# Refining a minibinder against a MarR-type protein, substitution by substitution

The target was an HTH marR-type domain-containing protein from Streptomycetaceae, shown as the sequence modelled: MTAAADPRPPQQPPGADRVAEASAELRALAGRLIRRLRHAARADVTDSQAGVLSRLERHGPATIVALARAEMVRPQSMGATLAALEELGLVERGAHPTDRRQVVMSLTEDGRARLTKLRRLREGWLYDAITTKLTPDEQAVLVEAVGLLDRIVGDEPPEA

The starting binder was an 87-residue miniprotein: MSFSGYFDYDYFLAAKKYLKYGLEKNDKEYIAKAKKILEEYDGSSPDYAAFAKKVIKLAEDYIKDGSNKEEIELAIEKLEDILYLMI

Structure prediction before any mutation:
């Protein structure tokens, strides 16, 4: 039996079959990637606690009342958040520079380090995975693929 | 305890942009766009879901009668603090 030249391609082009496969695999991979990123983003603090650390890093020391206002919570709730952060050693109390009666909260060195570590852990796992598991040529392909994914999903927020 | 900031980024960045632009232009339609985005937030973080509900209420009142401009400005500042965590 001799192999005759195929008179025409399959009903679906071979590229179309591969695209359908890639679409299904991409959906599954995206789910796994999201779970891995969430796992790698270790947070020894709550989102509210992290927000306070971020505020103090970006804007410097602040009174409890000012922090409560900025974070849009009641002062009693902010007091509890700050007490927990203080117990963790991430913030400290000090005297207000112009009104010694007022308590000013500021980041400790551990608080700055925790915020930096939190931000790096979220990016660091993926970066380390890319740089350790992929060759330089494969990394270049991935960078281009990220550009393609960006075109597919766009910059607009999801719509309901 | 999970920090969910990676997937909230698009929602909060868009909401911040619309709130900021809406206040800058005194344009309630942009405030309404921000409200809609926050209503679509999936609630993966209870803390961020509670914040989103608060901002939705502020936006509703602003659209109705122009109130809460200062509180919306504070919400924009908090969104910047949240987005700082997501860099």
């Amino acid at each position: 039996m001799t192999a005759a030249a195929d008179p025409r391609p399959p009903q679906q082009p071979p590229g179309a079959d591969r695209v359908a496969e890639a679409s299904a695999e991409l959906r599954a991979l995206a789910g796994r990637l999201i779970r891995r990123l969430r796992h790698a983003a270790r947070a020894d603090v709550t989102d509210s606690q992290a927000g306070v650390l971020s505020r103090l890093e970006r804007h410097g020391p602040a009174t409890i009342v000012a922090l409560a206002r900025a974070e849009m919570v009641r002062p009693q709730s902010m007091g509890a958040t700050l007490a927990a952060l203080e117990e963790l050693g991430l913030v400290e109390r000090g005297a207000h520079p112009t009104d010694r009666r007022q308590v000013v909260m500021s980041l400790t060195e551990d608080g700055r380090a925790r915020l930096t570590k939190l931000r790096r852990l979220r990016e660091g796992w993926l970066y380390d995975a890319i740089t350790t598991k992929l060759t330089p040529d494969e990394q270049a392909v991935l960078v281009e693929a990220v550009g393609l994914l960006d075109r597919i999903v766009g910059d607009e927020p999801p719509e309901a | 305890m999970s920090f969910s900031g990676y997937f909230d980024y698009d929602y909060f960045l868009a909401a911040k942009k619309y709130l900021k632009y809406g206040l800058e232009k005194n344009d309630k339609e942009y405030i309404a766009k921000a409200k809609k985005i926050l209503e679509e937030y999936d609630g993966s973080s209870p803390d961020y879901a509670a914040f989103a509900k608060k901002v939705i209420k502020l936006a509703e009142d602003y659209i109705k009668d122009g109130s809460n401009k200062e509180e919306i400005e504070l919400a924009i500042e908090k969104l910047e603090d949240i987005l700082y965590l997501m860099i």

The site was mostly helical and rich in arginine, including target Arg55, Arg58, Arg119 and Arg122. Acidic residues such as Asp47 and Glu71 lay among them, along with nonpolar Ala50 and Met72. The binder met this surface mainly through its third and fourth helices.

All structures and binding outcomes here were computed, and none came from an assay. Each candidate was built on the best design up to that point, called the parent sequence, and compared with it.

## 1. Y11R/A75G/M86Y

The predicted verdict on Y11R/A75G/M86Y was greatly reduced binding. In the parent sequence, binder Ala75 in helix 4 rested against target Met72, while binder Tyr11 and Met86 only grazed target Pro158 and Arg122, respectively. The candidate could not be placed reliably on the target. Glycine removes a methyl group and tends to destabilize helices, which may have contributed, but the three effects could not be separated.

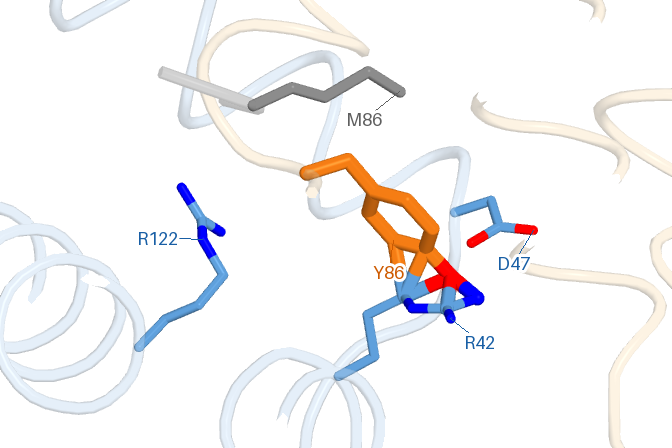
M86Y near target Arg42, Asp47 and Arg122, with the old side chain in gray, the new one in orange and target residues in blue. In every panel, a dashed line is a polar contact in that particular model; the description keeps to bonds found in a majority of the models.

## 2. L85W

With L85W, the modelled complex seemed more loosely bound. Binder Leu85, near the end of helix 4, had packed against target Ala50 and Ser54 and made a backbone hydrogen bond to Arg122. Tryptophan kept the Ala50 contact and reached Leu115 and Leu118, but gave up the other two. The binder shifted, breaking the salt bridge from its Glu80 to target Arg58 and the contacts of its Asp81 and Tyr84 with target Ser54. In this setting, the new nonpolar packing apparently did not repay those losses.

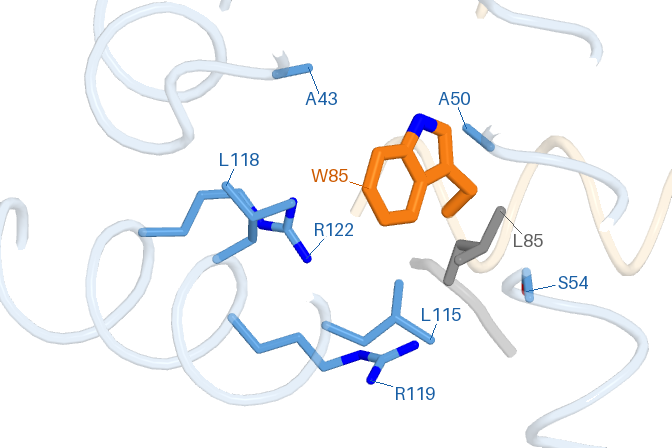
L85W with target Ala50, Ser54, Leu115, Leu118 and Arg122.

## 3. D81N

According to the prediction, the D81N variant bound the target better than the parent sequence. Binder Asp81 in helix 4 had formed salt bridges with target Arg55 and Arg58, but also sat near the like charge of target Glu71. In a shifted pose, asparagine hydrogen-bonded to target Ser54, Arg58 and the backbone of Gly51.

Asparagine is about the size of aspartate, but is neutral and can donate hydrogen bonds as well as accept them. That probably suited a spot flanked by both charges. D81N was carried forward.

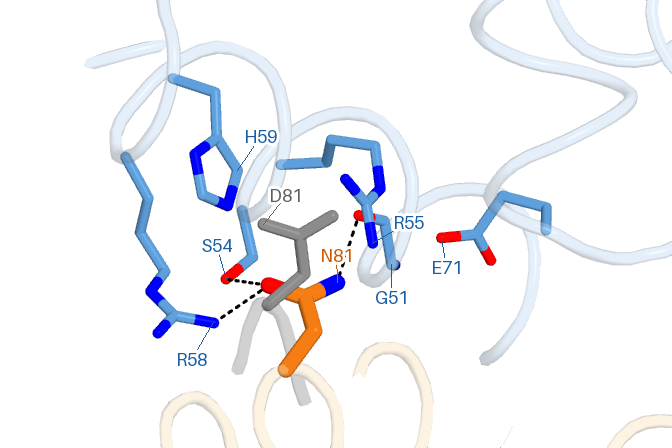
D81N among target Gly51, Ser54, Arg55, Arg58 and Glu71.

## 4. F7D

Following F7D, the complex showed impaired binding in the model. Binder Phe7, in the loop before helix 1, had lightly touched target Ile34. Aspartate found no lasting partner, and the binder moved. An unpaired charge may have been a poor trade for even a marginal nonpolar contact.

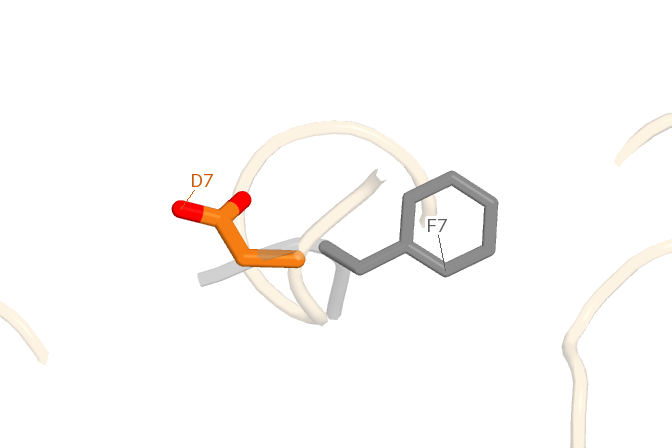
F7D, with the old binder overlaid on the new pose and no target residue near enough to draw.

## 5. I87Q

For I87Q, predicted binding moved upward. Ile87, the binder's last residue, had no persistent target contact, and glutamine merely brushed target Arg122. The larger differences lay elsewhere in the shifted pose: binder Asp42 formed a salt bridge with target Arg38, and binder Glu77 gained a salt bridge with target Arg55 and a hydrogen bond to His59. A polar side chain may have suited this terminus and helped indirectly. I87Q joined D81N in the parent sequence.

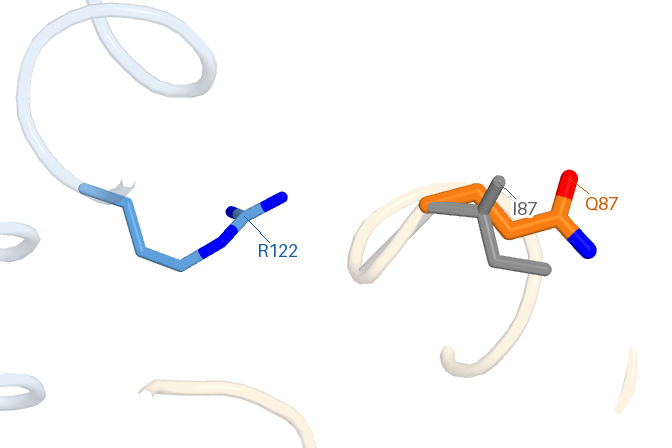
I87Q beside target Arg122, with the old binder overlaid on the new pose.

## 6. N81D

The N81D variant underperformed the parent sequence in predicted binding. Binder Asn81 had hydrogen-bonded to target Ser54, Arg58 and the backbones of Gly51 and Arg55. Restoring aspartate brought back salt bridges with both arginines, but also placed a negative charge near target Glu71 again. Binder Glu77 lost its bond to target His59. This reversal supported the inference that a neutral hydrogen-bonding network was worth more here than the salt bridges.

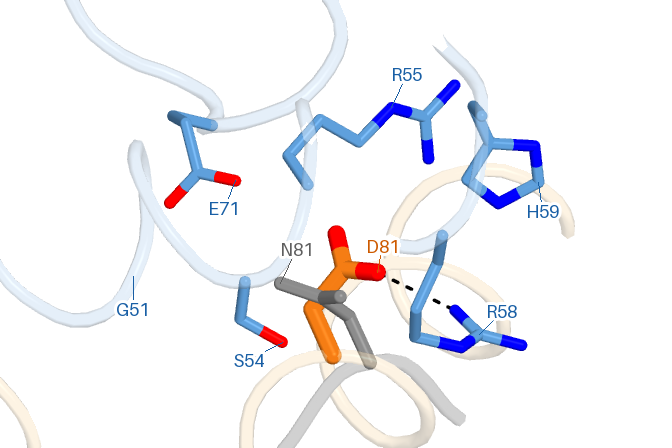
N81D among target Gly51, Ser54, Arg55, Arg58 and Glu71.

## 7. F3Y

The computed verdict on F3Y was essentially unchanged binding. Binder Phe3, in the N-terminal loop, had no stable contact with the target. Tyrosine, which adds a hydroxyl to the same ring, skimmed target Ala41, Ala43 and Asp47. These contacts were probably too slight to matter, and the parent sequence kept Phe3.

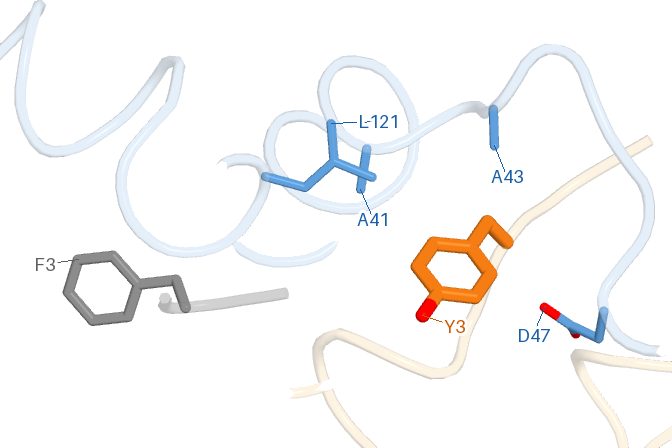
F3Y near target Ala41, Ala43 and Asp47, with the old binder overlaid on the new pose.

## 8. D10F

With D10F, the predicted complex seemed less tightly bound. Binder Asp10 in helix 1 had lain against Pro157 in the target's C-terminal tail, whereas phenylalanine made only glancing contact with target Val153. The pose changed, and salt bridges from binder Asp42 to target Arg38 and from binder Glu77 to target Arg55 disappeared. The ring seemed to find too little nonpolar surface to compensate.

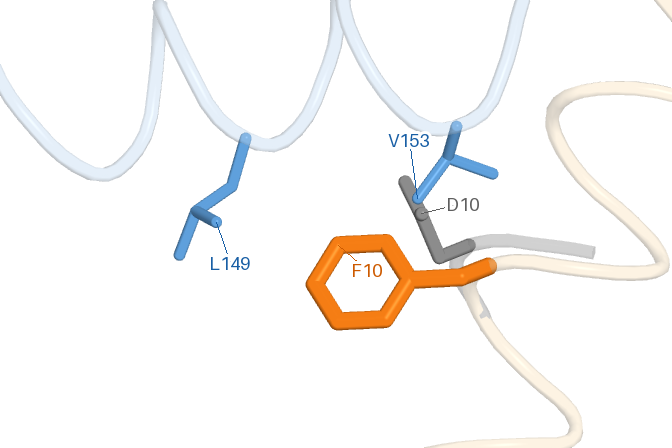
D10F near target Leu149 and Val153, with the old binder overlaid on the new pose.

## 9. F7I

According to the prediction, the F7I variant bound about as well as the parent sequence. Binder Phe7 had packed against target Ile34, and isoleucine did so too while also reaching Arg38. Elsewhere, binder Glu77 lost its salt bridge with target Arg55, and binder Met86 its backbone hydrogen bond to target Arg122. An aromatic ring thus appeared unnecessary at position 7, but the substitution offered no net gain and was not kept.

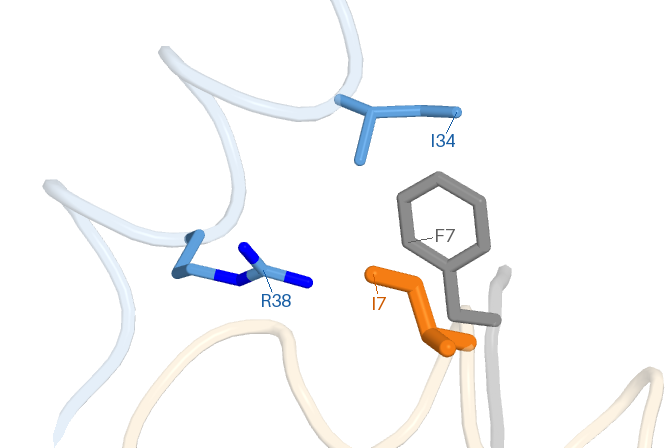
F7I beside target Ile34 and Arg38, with the old binder overlaid on the new pose.

## 10. K33Q

Following K33Q, the complex showed weaker computed binding. Binder Lys33 in helix 2 had leaned on Ala160, the last residue of the target sequence. Glutamine, shorter and uncharged, held no contact, and binder Glu77 lost its links to target Arg55 and His59. Lysine's reach or charge may have suited the acidic tail, although the local contacts did not explain the losses in helix 4.

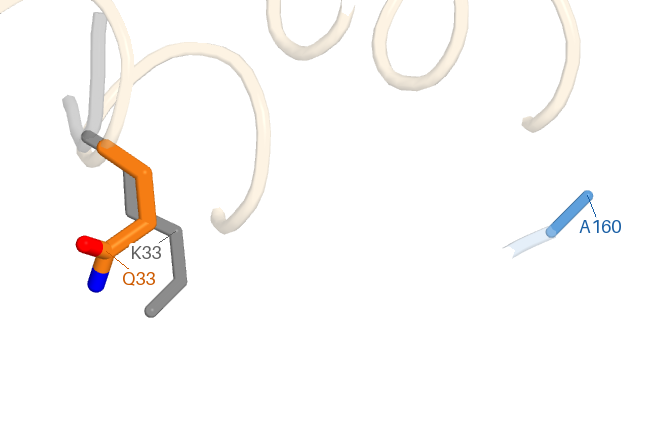
K33Q beside target Ala160.

## 11. F7W/D42Y/S45Y

For F7W/D42Y/S45Y, predicted binding moved sharply downward. All three positions lay in binder loops. Trp7 only grazed target Gly31 and Ile34, where phenylalanine had packed against Ile34. Tyr42 gave up aspartate's salt bridge with target Arg38. Tyr45 packed against and hydrogen-bonded to that arginine, abandoning serine's bond to target Asp47.

Nearby, binder Asp47 lost its hydrogen bonds to target Ser48 and lay close to the like-charged target Asp47. The bulky rings may together have disrupted this polar patch, though none was isolated as the cause.

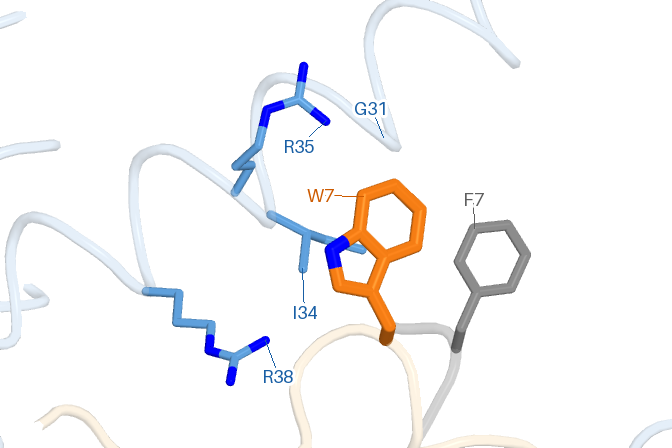
F7W near target Gly31, Ile34, Arg35 and Arg38, with the old binder overlaid on the new pose.

## 12. F51L/E71S/E77K

In predicted binding, the F51L/E71S/E77K variant fell far short of the parent sequence. Binder Phe51 in helix 3 and Glu71 in helix 4 had each brushed target Met72, while binder Glu77 had engaged target Arg55 and His59. No dependable binding arrangement emerged for the candidate. A lysine facing that basic patch would plausibly be repelled, but the other two substitutions could also have contributed.

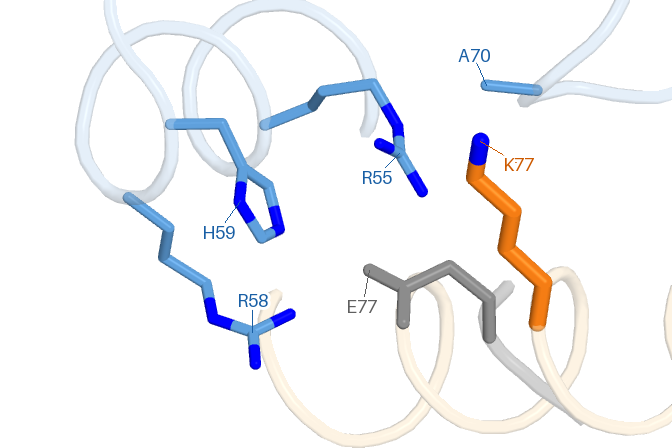
E77K near target Arg55, Arg58 and His59, with the variant overlaid on the earlier design's pose.

## 13. Q87L

The predicted verdict on Q87L was reduced binding. At the binder's C-terminus, leucine touched target Arg122 as faintly as glutamine had, so the local contact did not explain the result. Farther away, binder Asp42 and Glu77 lost their salt bridges with target Arg38 and Arg55, and binder Leu74 left target Met72. Glutamine had now outdone both isoleucine and leucine, suggesting a preference for polarity here.

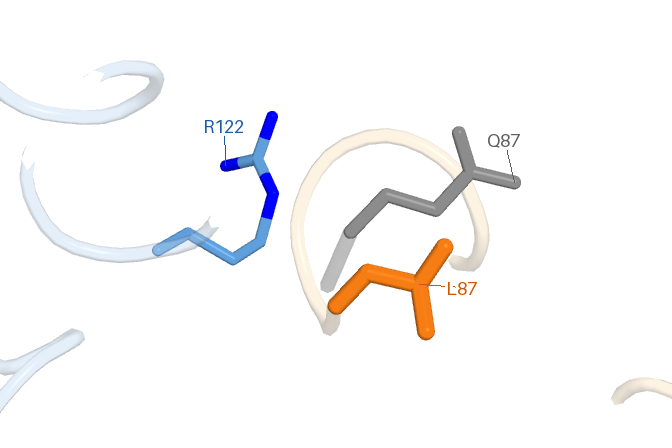
Q87L beside target Arg122, with the old binder overlaid on the new pose.

## 14. F3A/D47Y/L74D

With F3A/D47Y/L74D, the modelled complex seemed more loosely held. Binder position 3 stayed out of contact. In helix 3, Tyr47 still packed against target Asp47 and Ser48, but traded aspartate's hydrogen bonds to Ser48 for one to target Glu71. In helix 4, Asp74 kept leucine's contacts with target Arg69 and Met72 and added a salt bridge to Arg69.

However, binder Glu77, Lys78 and Asn81 lost polar links to target Arg55, Glu71 and Arg58, respectively. The new bonds, including several elsewhere, apparently did not offset the losses, and no single substitution could be blamed.

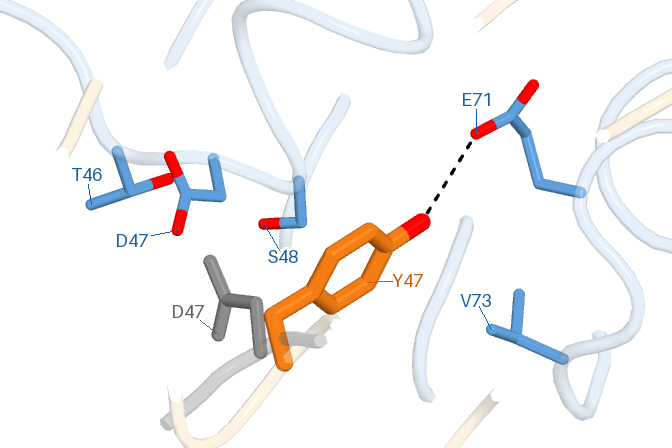
D47Y in the binder near target Asp47, Ser48 and Glu71.

## 15. K33Y

According to the prediction, the K33Y variant bound the target worse than the parent sequence. Tyrosine exchanged binder Lys33's contact with target Ala160 for packing against Pro157 and Pro158. Aromatic rings often pair well with proline, but the binder shifted and its Asp42 lost the salt bridge to target Arg38. Both neutral replacements had fared worse, consistent with a role for lysine's positive charge near the acidic tail.

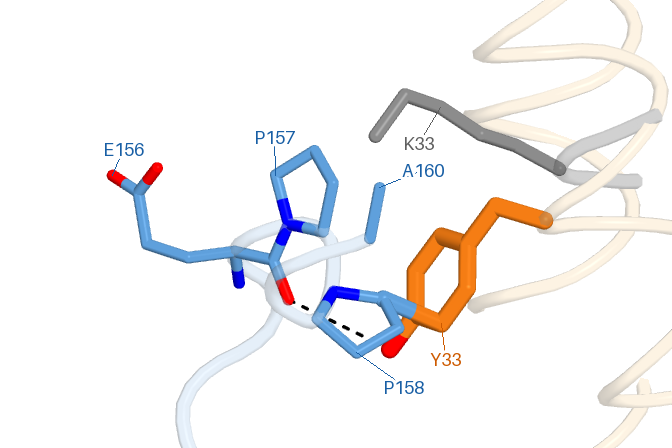
K33Y beside target Glu156, Pro157, Pro158 and Ala160.

## 16. N81S

Following N81S, the complex showed severely impaired binding in the model. Of binder Asn81's bonds to target Gly51, Ser54, Arg55 and Arg58, serine retained only one to Ser54, and the packing there vanished. Binder Asp42 and Glu77 also lost their links to target Arg38 and His59. Neutrality alone was evidently insufficient, and the position probably needed the amide's length and its ability to bond with several partners.

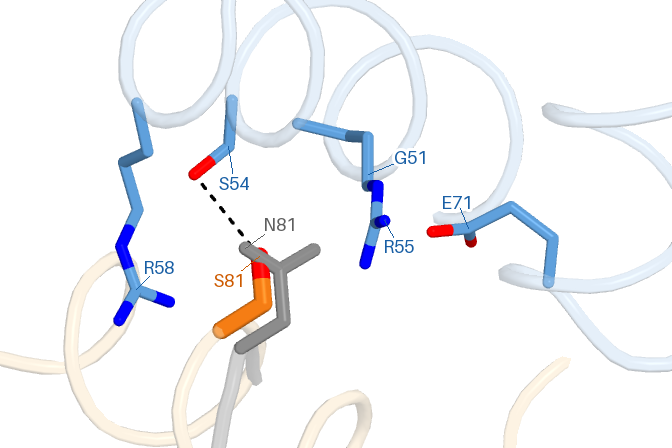
N81S among target Gly51, Ser54, Arg55 and Arg58.

## 17. F7D/L85W/M86F

For F7D/L85W/M86F, predicted binding moved upward. In a shifted pose, binder Asp7 replaced phenylalanine's packing on target Ile34 with a salt bridge to Arg38, while binder Asp42 lost its own bridge to that arginine. Binder Phe86 also packed against Arg38, where methionine had made a backbone hydrogen bond to target Arg122. Binder Trp85 kept leucine's contacts with target Ala50 and Ser54, added Ala43, Val45, Leu53, Leu115 and Leu118, and bonded to Arg122 through its backbone.

F7D and L85W had each lowered predicted binding alone, in earlier parent sequences. Here the aspartate had a partner, and the tryptophan reached more nonpolar residues without giving up Ser54. Context probably made the difference, but no variant isolated which change was responsible. All three substitutions were carried forward.

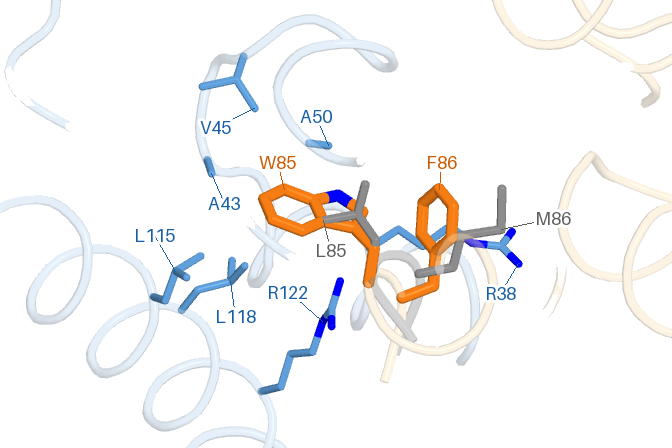
L85W and M86F among target Arg38, Ala43, Val45, Ala50, Leu115, Leu118 and Arg122, with the old binder overlaid on the new pose.

## The resulting design

Candidate 17 was the best overall, carrying F7D/D81N/L85W/M86F/I87Q relative to the start. Its interface was modelled with confidence, and it was predicted to bind far better than the starting binder.

Its sequence was: MSFSGYDDYDYFLAAKKYLKYGLEKNDKEYIAKAKKILEEYDGSSPDYAAFAKKVIKLAEDYIKDGSNKEEIELAIEKLENILYWFQ

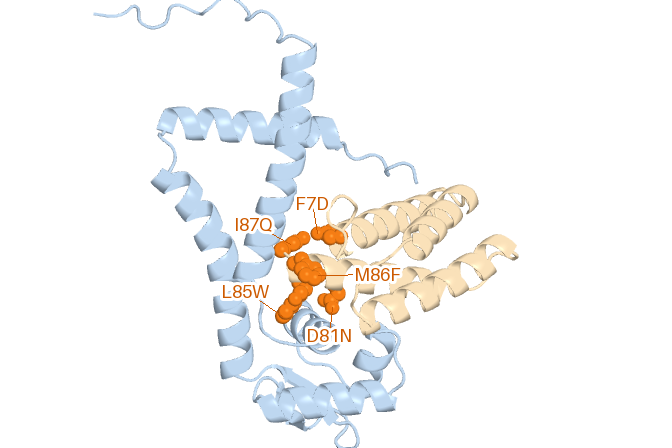
The final complex, with the target in pale blue, the binder in pale orange and side chains that differ from the start as orange spheres.

## What the target wants from a binder

The predictions favored an interface centred on binder helix 4. The clearest preference was for asparagine at position 81, whose neutral amide bonded to target Gly51, Ser54, Arg55, Arg58 and, in the final design, Glu71. Acidic binder Glu77 complemented target Arg55, Arg58 and His59, while aromatic binder Tyr84 lay against target Glu57, Arg58 and Arg119. Binder Trp85 occupied the nonpolar pocket around target Ala50, Leu53, Leu115 and Leu118. It was favored only in a design that also had Asp7 and Phe86, both engaging target Arg38.

Around this core, the best model retained nonpolar binder Phe51 and Ala75 against target Met72, and small polar binder Ser45 and Asp47 against target Asp47 and Ser48, though these were varied only in combinations. Single substitutions favored lysine at binder position 33 and glutamine at 87.

The predictions argued against aspartate or serine at binder position 81, aliphatic residues at 87, phenylalanine at 10, and glutamine or tyrosine at 33. Less directly, they disfavored lysine at 77, glycine at 75 and bulky rings at 42, 45 and 47. Throughout, a new salt bridge or nonpolar contact was no guarantee of better predicted binding, and had to be weighed against what the rest of the interface lost.